Fitting a minibinder to the helical face of a grass BTB protein

The chemical problem at this site was how to cover a mostly nonpolar helical surface that had serine, threonine and charged side chains mixed in. Burying nonpolar surface generally favors association, but stripping water from a polar group costs energy unless it finds another partner. The target was a BTB domain-containing protein from Poaceae, possibly a single domain of it. Every structure here was predicted, and each verdict on binding was computed from those models rather than measured.

Target sequence: MKEGKEDMKPEVFKALLRFAYTGLLPETRKDQDVTCQHLLVAADRYGMRRLKLICEEKLCECINVGSAAIVLALAEQHRCEGLKKACFDFLAAPANLRAVVATEGFQHLSRSCPSLMAEVITMSLGIS

Starting binder: MFFEKIDKLIEKIEKTDDEEEFLELFSELSDVILKFLASADDEDKKELKERYSGFLKKFKRRL

The binder ended at residue 63, so every higher number below belongs to the target. At the start, its second helix lay against the target's R98, F106, P114, A118, I121 and L125, while its third reached A118, I121, T122, L125 and I127. Each round was made on the working design, the best so far, and compared with it.

Round 1 tried L23D/K45L, which ranked far worse. L23 had grazed the target's P114, whereas aspartate kept no steady contact. Position 45 lost a faint touch on P94, and K49 lost its hydrogen bond to the G126 backbone. A charge near the nonpolar proline may have been unwelcome, but neither substitution was tested alone.

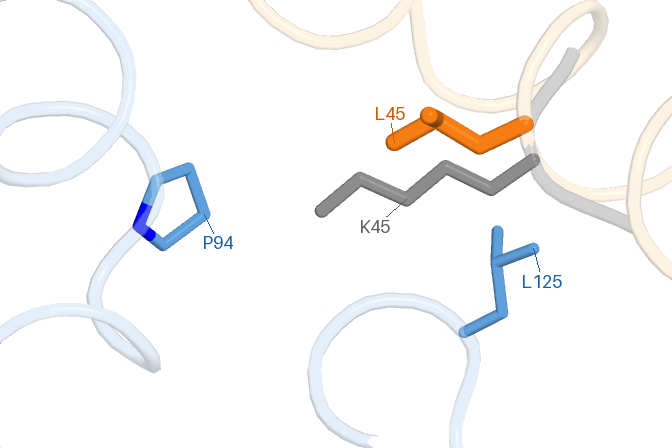
K45L near the target's P94 and L125, with the old side chain gray, the new one orange and target residues blue. Only one of the repeated predictions is pictured each time, with dashes for its possible hydrogen bonds; the text follows the consensus of the predictions, so the two can differ.

In round 2, L37F made predicted binding much weaker. The leucine on helix 2 had rested on the target's I121 and L125. Phenylalanine kept L125 and reached L97 and S124, but left I121. In these surroundings, the ring may have fitted poorly despite its wider reach.

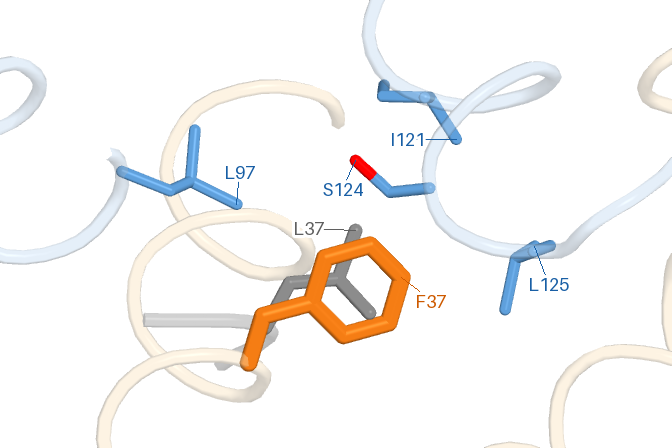
L37F with the target's L97, I121, S124 and L125.

A38V, in round 3, left predicted binding essentially unchanged. Valine retained alanine's packing and backbone hydrogen bond with the target's R98 and added V101. That extra contact apparently counted for little, and the starting design stayed.

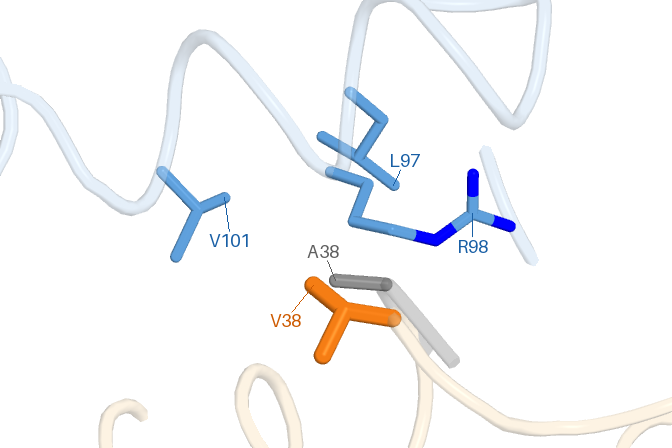
A38V beside the target's L97, R98 and V101.

With L56V in round 4, predicted affinity decreased. This helix 3 position still met the target's I121 and I127, although K60 lost its hydrogen bond to T122 and A38 picked up L97. The shorter valine perhaps filled the space less well.

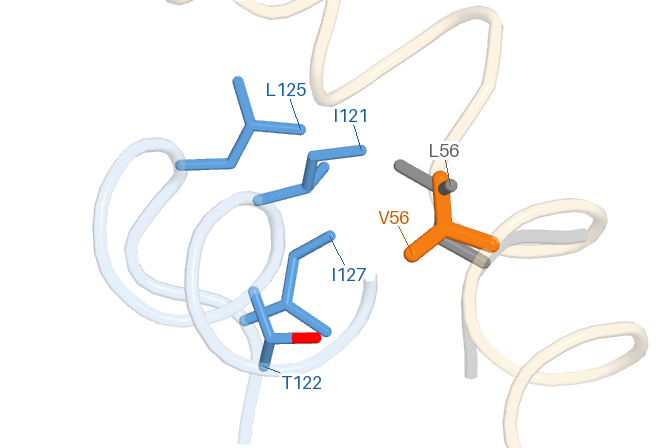
L56V among the target's I121, T122, L125 and I127.

Round 5 combined A38V/K57L and scored above the working design. V38 again added the target's V101, while L57 on helix 3 only brushed I127, where lysine had packed, and K49 slipped off L125. Since A38V alone had been neutral, K57L or the pairing was probably responsible, though the contacts did not show why. Both were carried forward.

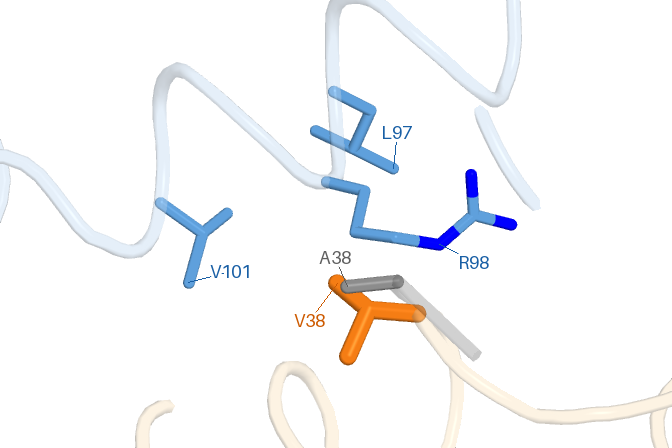
A38V with the target's L97, R98 and V101.

Predicted binding was sharply reduced by S27G/L57A/L63I in round 6. Glycine removed S27's hydrogen bond to the target's S110 backbone, and A57 stayed marginal at I127. The terminal I63 kept S115 but lost P114, while K60 lost A118 and its hydrogen bond to T122. Glycine may also have loosened helix 2.

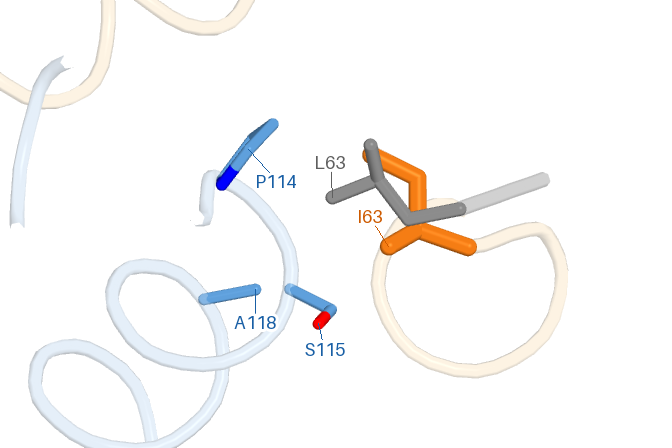
L63I near the target's P114, S115 and A118.

Round 7, F26Y/S27D/K60R, ranked worse. Tyrosine held the target's A118 but lost P114, and D27 exchanged the S110 backbone bond for packing on R111. R60 preserved lysine's contacts and added packing on T122. The losses on helix 2 seemed the likelier cause.

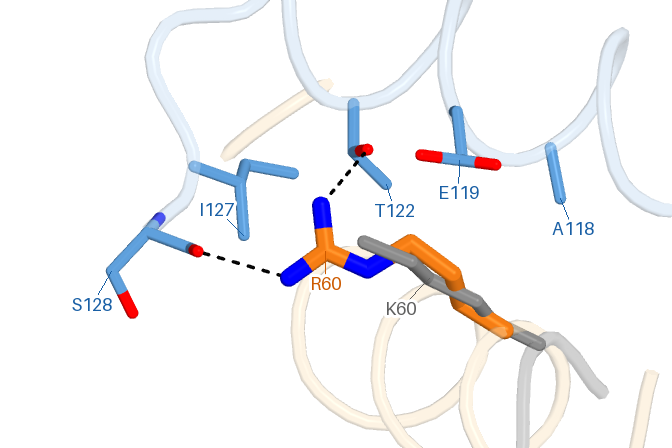
K60R with the target's A118, E119, T122, I127 and S128.

Round 8 made the single substitution D31M, and predicted affinity increased. Aspartate on helix 2 had had no steady partner, but methionine settled against the target's F106 and S110. L34 gained V101 and V38 gained L97, though K49 lost its G126 backbone bond. A flexible nonpolar chain presumably suited the aromatic F106 better than a carboxylate. M31 joined the working design.

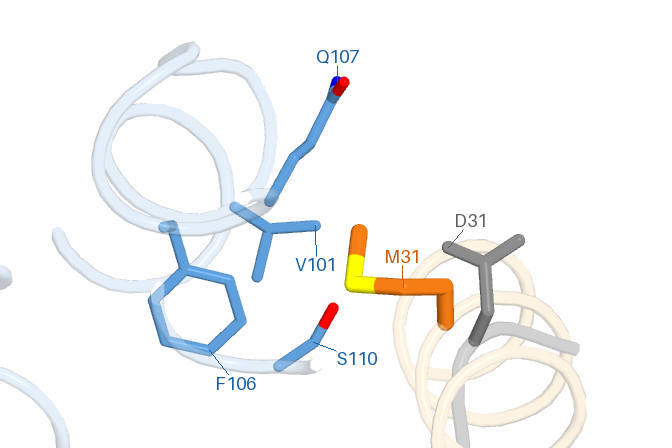
D31M against the target's V101, F106, Q107 and S110.

The reversion V38A in round 9 scored about level. Alanine kept the target's L97 and R98 but lost V101 and the backbone hydrogen bond. Elsewhere M31 gained Q107 and L56 lost I127. Either small residue seemed adequate here, and valine stayed.

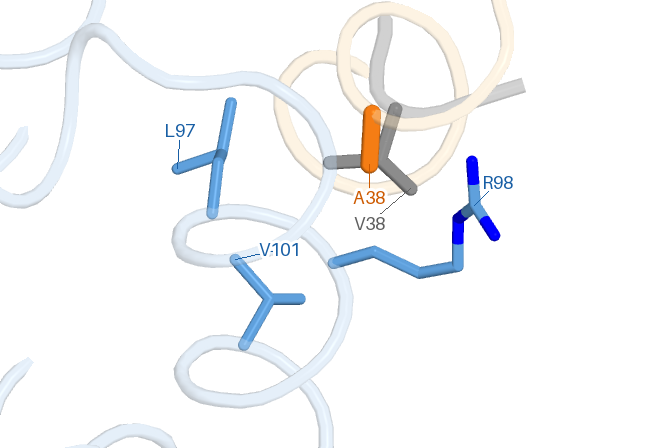
V38A beside the target's L97, R98 and V101.

K49I/L56Y gave weaker predicted binding in round 10. On helix 3, position 49 moved from the target's I127 to L125, while Y56 left I127, kept I121 and added A118 and T122. Despite gains at S30 and L57, F26 lost P114, V38 lost V101 and L48 lost L125. The large ring may have shifted the binder's seating.

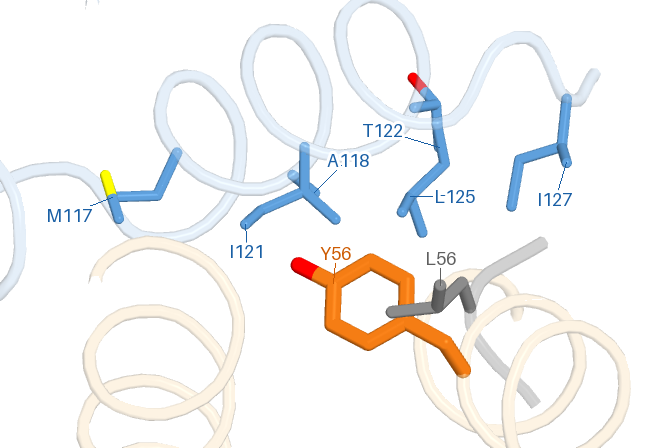
L56Y among the target's M117, A118, I121, T122, L125 and I127.

In round 11, V38W scored far below the working design. Tryptophan retained the target's R98 and V101 and the backbone bond, but lost L97, while K49 regained its bond to G126. Such modest changes hardly explained the drop, although the indole may have been too bulky for a spot that accepted alanine and valine.

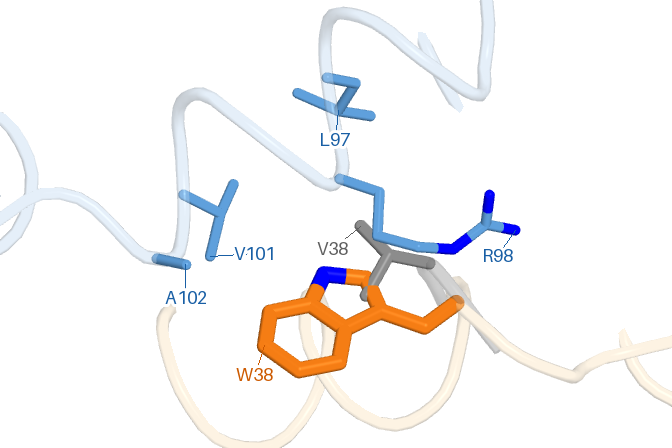
V38W with the target's L97, R98, V101 and A102.

Round 12 introduced I33F/L37F/S53G, and predicted binding improved. On helix 2, F33 kept the target's I121 and added L125, and F37 extended from L125 to L97 and S124. G53 on helix 3 largely withdrew from I127. M31 gained Q107 and M117, and L34 gained V120, while L48, L56 and L63 each shed some packing.

All three substitutions were kept, even though L37F alone had ranked far worse earlier. Perhaps F33 supplied packing around I121 that F37 could not, or glycine made room. The background had also changed since round 2, so no single substitution could be credited.

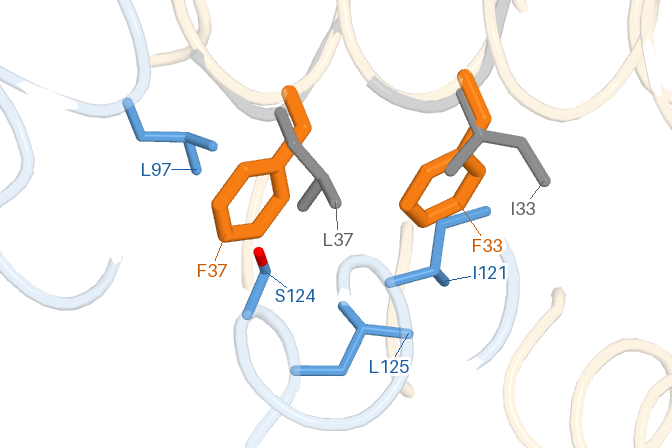
L37F and I33F with the target's L97, I121, S124 and L125.

F26V/L63D in round 13 greatly reduced predicted affinity. F26 had covered the target's P114 and A118, but valine merely grazed P114, and D63 made no steady contact. L23 also left P114, M31 left M117 and K60 lost its packing on A118. Uncovering the proline from several sides was a plausible cause.

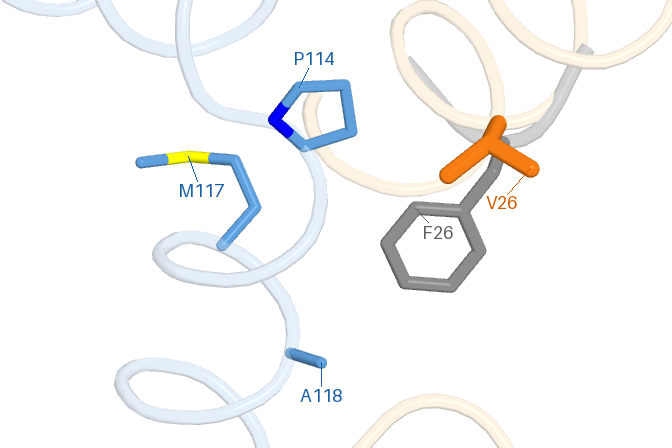
F26V near the target's P114, M117 and A118.

Round 14 tested L23V, with no real change in predicted binding. Valine lay against the target's P114 as leucine had, suggesting that a smaller nonpolar group sufficed. Leucine was retained.

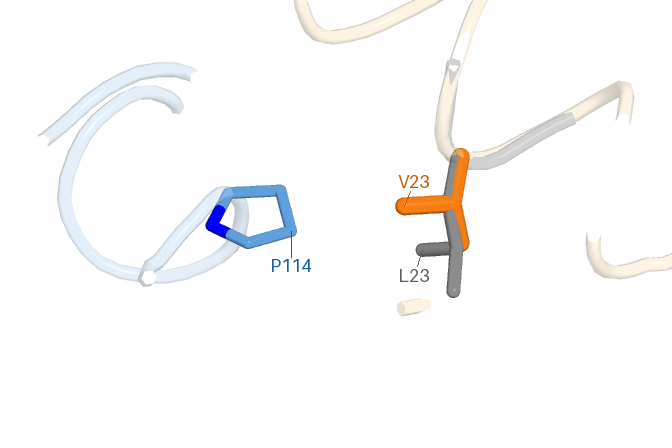
L23V beside the target's P114.

L56I/K60G ranked about the same in round 15. Isoleucine maintained contact with the target's I121, while glycine gave up the T122 hydrogen bond and most contact with A118. L63 gained S115, but F26 lost P114, M31 lost M117 and K49 lost a bond to the L125 backbone. The T122 bond thus looked dispensable, at least in this pairing, which was not adopted.

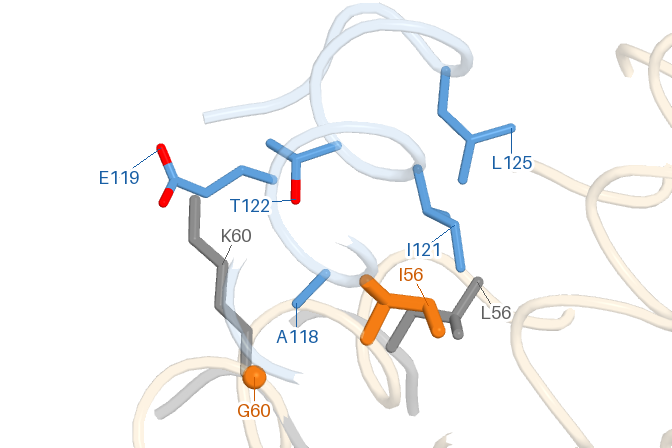
L56I and K60G with the target's A118, E119, I121, T122 and L125.

For F26L/S27E in round 16, predicted binding was weaker. L26 had no steady contact, leaving the target's P114 and A118. E27 replaced the S110 backbone bond with packing on S110 and R111 and a salt bridge to R111. L23 also lost P114, and M31 lost M117. The ion pair, probably competing with water, apparently could not offset those losses.

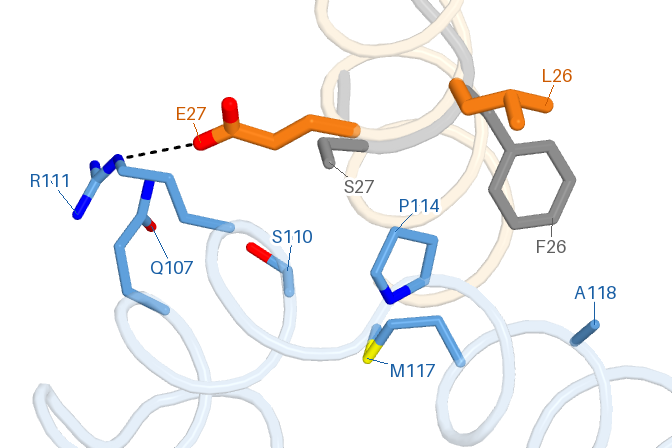
S27E and F26L with the target's Q107, S110, R111, P114, M117 and A118.

Round 17 brought F26W/F33I/L56W, which ranked far worse. W26 kept the target's P114 and A118 and hydrogen bonded to the P114 backbone. W56 kept I121, added A118 and bonded to T122, while K60 lost both those partners. I33 lost L125 and scarcely reached I121. The new bonds were not enough, possibly because of crowding around A118 or the missing ring at 33.

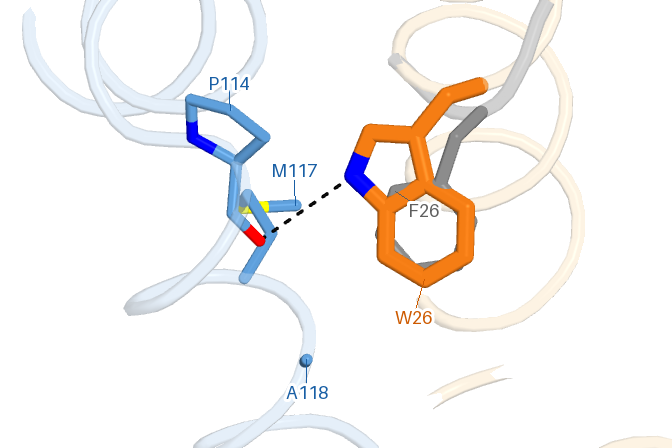
F26W against the target's P114, M117 and A118.

In round 18, S27D/L34I/L56Q scored far below the working design. D27 bonded to the target's S110, though no longer through its backbone, and touched R111. I34 kept F106, V120 and I121 but lost V101. Q56 traded I121 for a hydrogen bond to T122. Although F55 reached I121, M31 and F37 lost packing, so thinner nonpolar coverage was a likely cost.

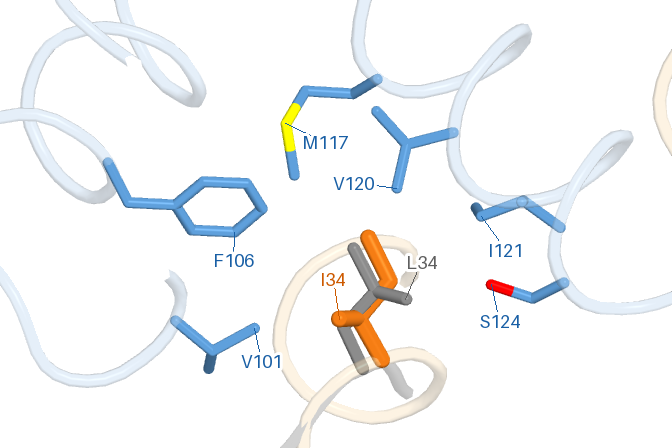
L34I among the target's V101, F106, M117, V120, I121 and S124.

The best design overall came from round 12 and carried D31M/I33F/L37F/A38V/S53G/K57L. It ranked far better than the start, and its interface was predicted with confidence.

Final binder: MFFEKIDKLIEKIEKTDDEEEFLELFSELSMVFLKFFVSADDEDKKELKERYGGFLLKFKRRL

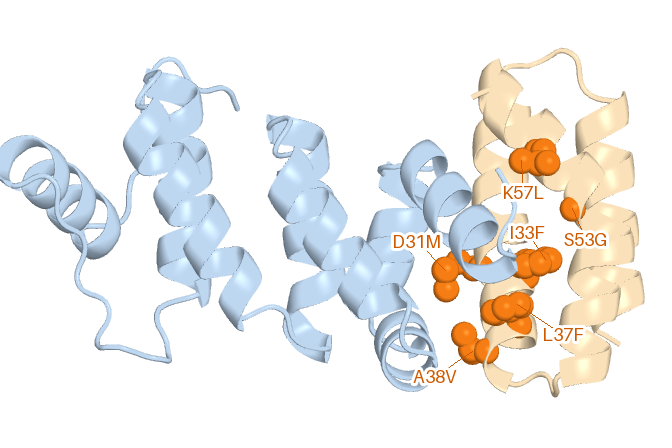
The whole final complex, with the target pale blue, the binder pale orange and side chains that differ from the start as orange spheres.

For this target, the predictions favored continuous nonpolar coverage from the binder's helix 2. Methionine at 31, facing the target's F106, S110 and M117, was the only gain isolated to one substitution. Leucine at 34 covered V101, F106, V120 and I121. Phenylalanines at 33 and 37 covered I121, L125 and L97, but were favored only as a set with G53. Position 38 preferred alanine or valine, and 23 accepted leucine or valine beside P114. Every variant replacing F26 or S27 ranked worse, always alongside other substitutions, which argued for keeping that ring on P114 and A118 and that hydroxyl at the S110 backbone.

On helix 3, the models favored leucine, or perhaps isoleucine, at 56 against the target's I121, and leucine at 57 near I127, while K60 seemed less essential. They disfavored tryptophan at 38, valine at 56, and combinations that placed aspartate near P114 or a bulky or polar side chain at 56. New hydrogen bonds or a salt bridge did not rescue predicted binding when nonpolar packing was lost with them.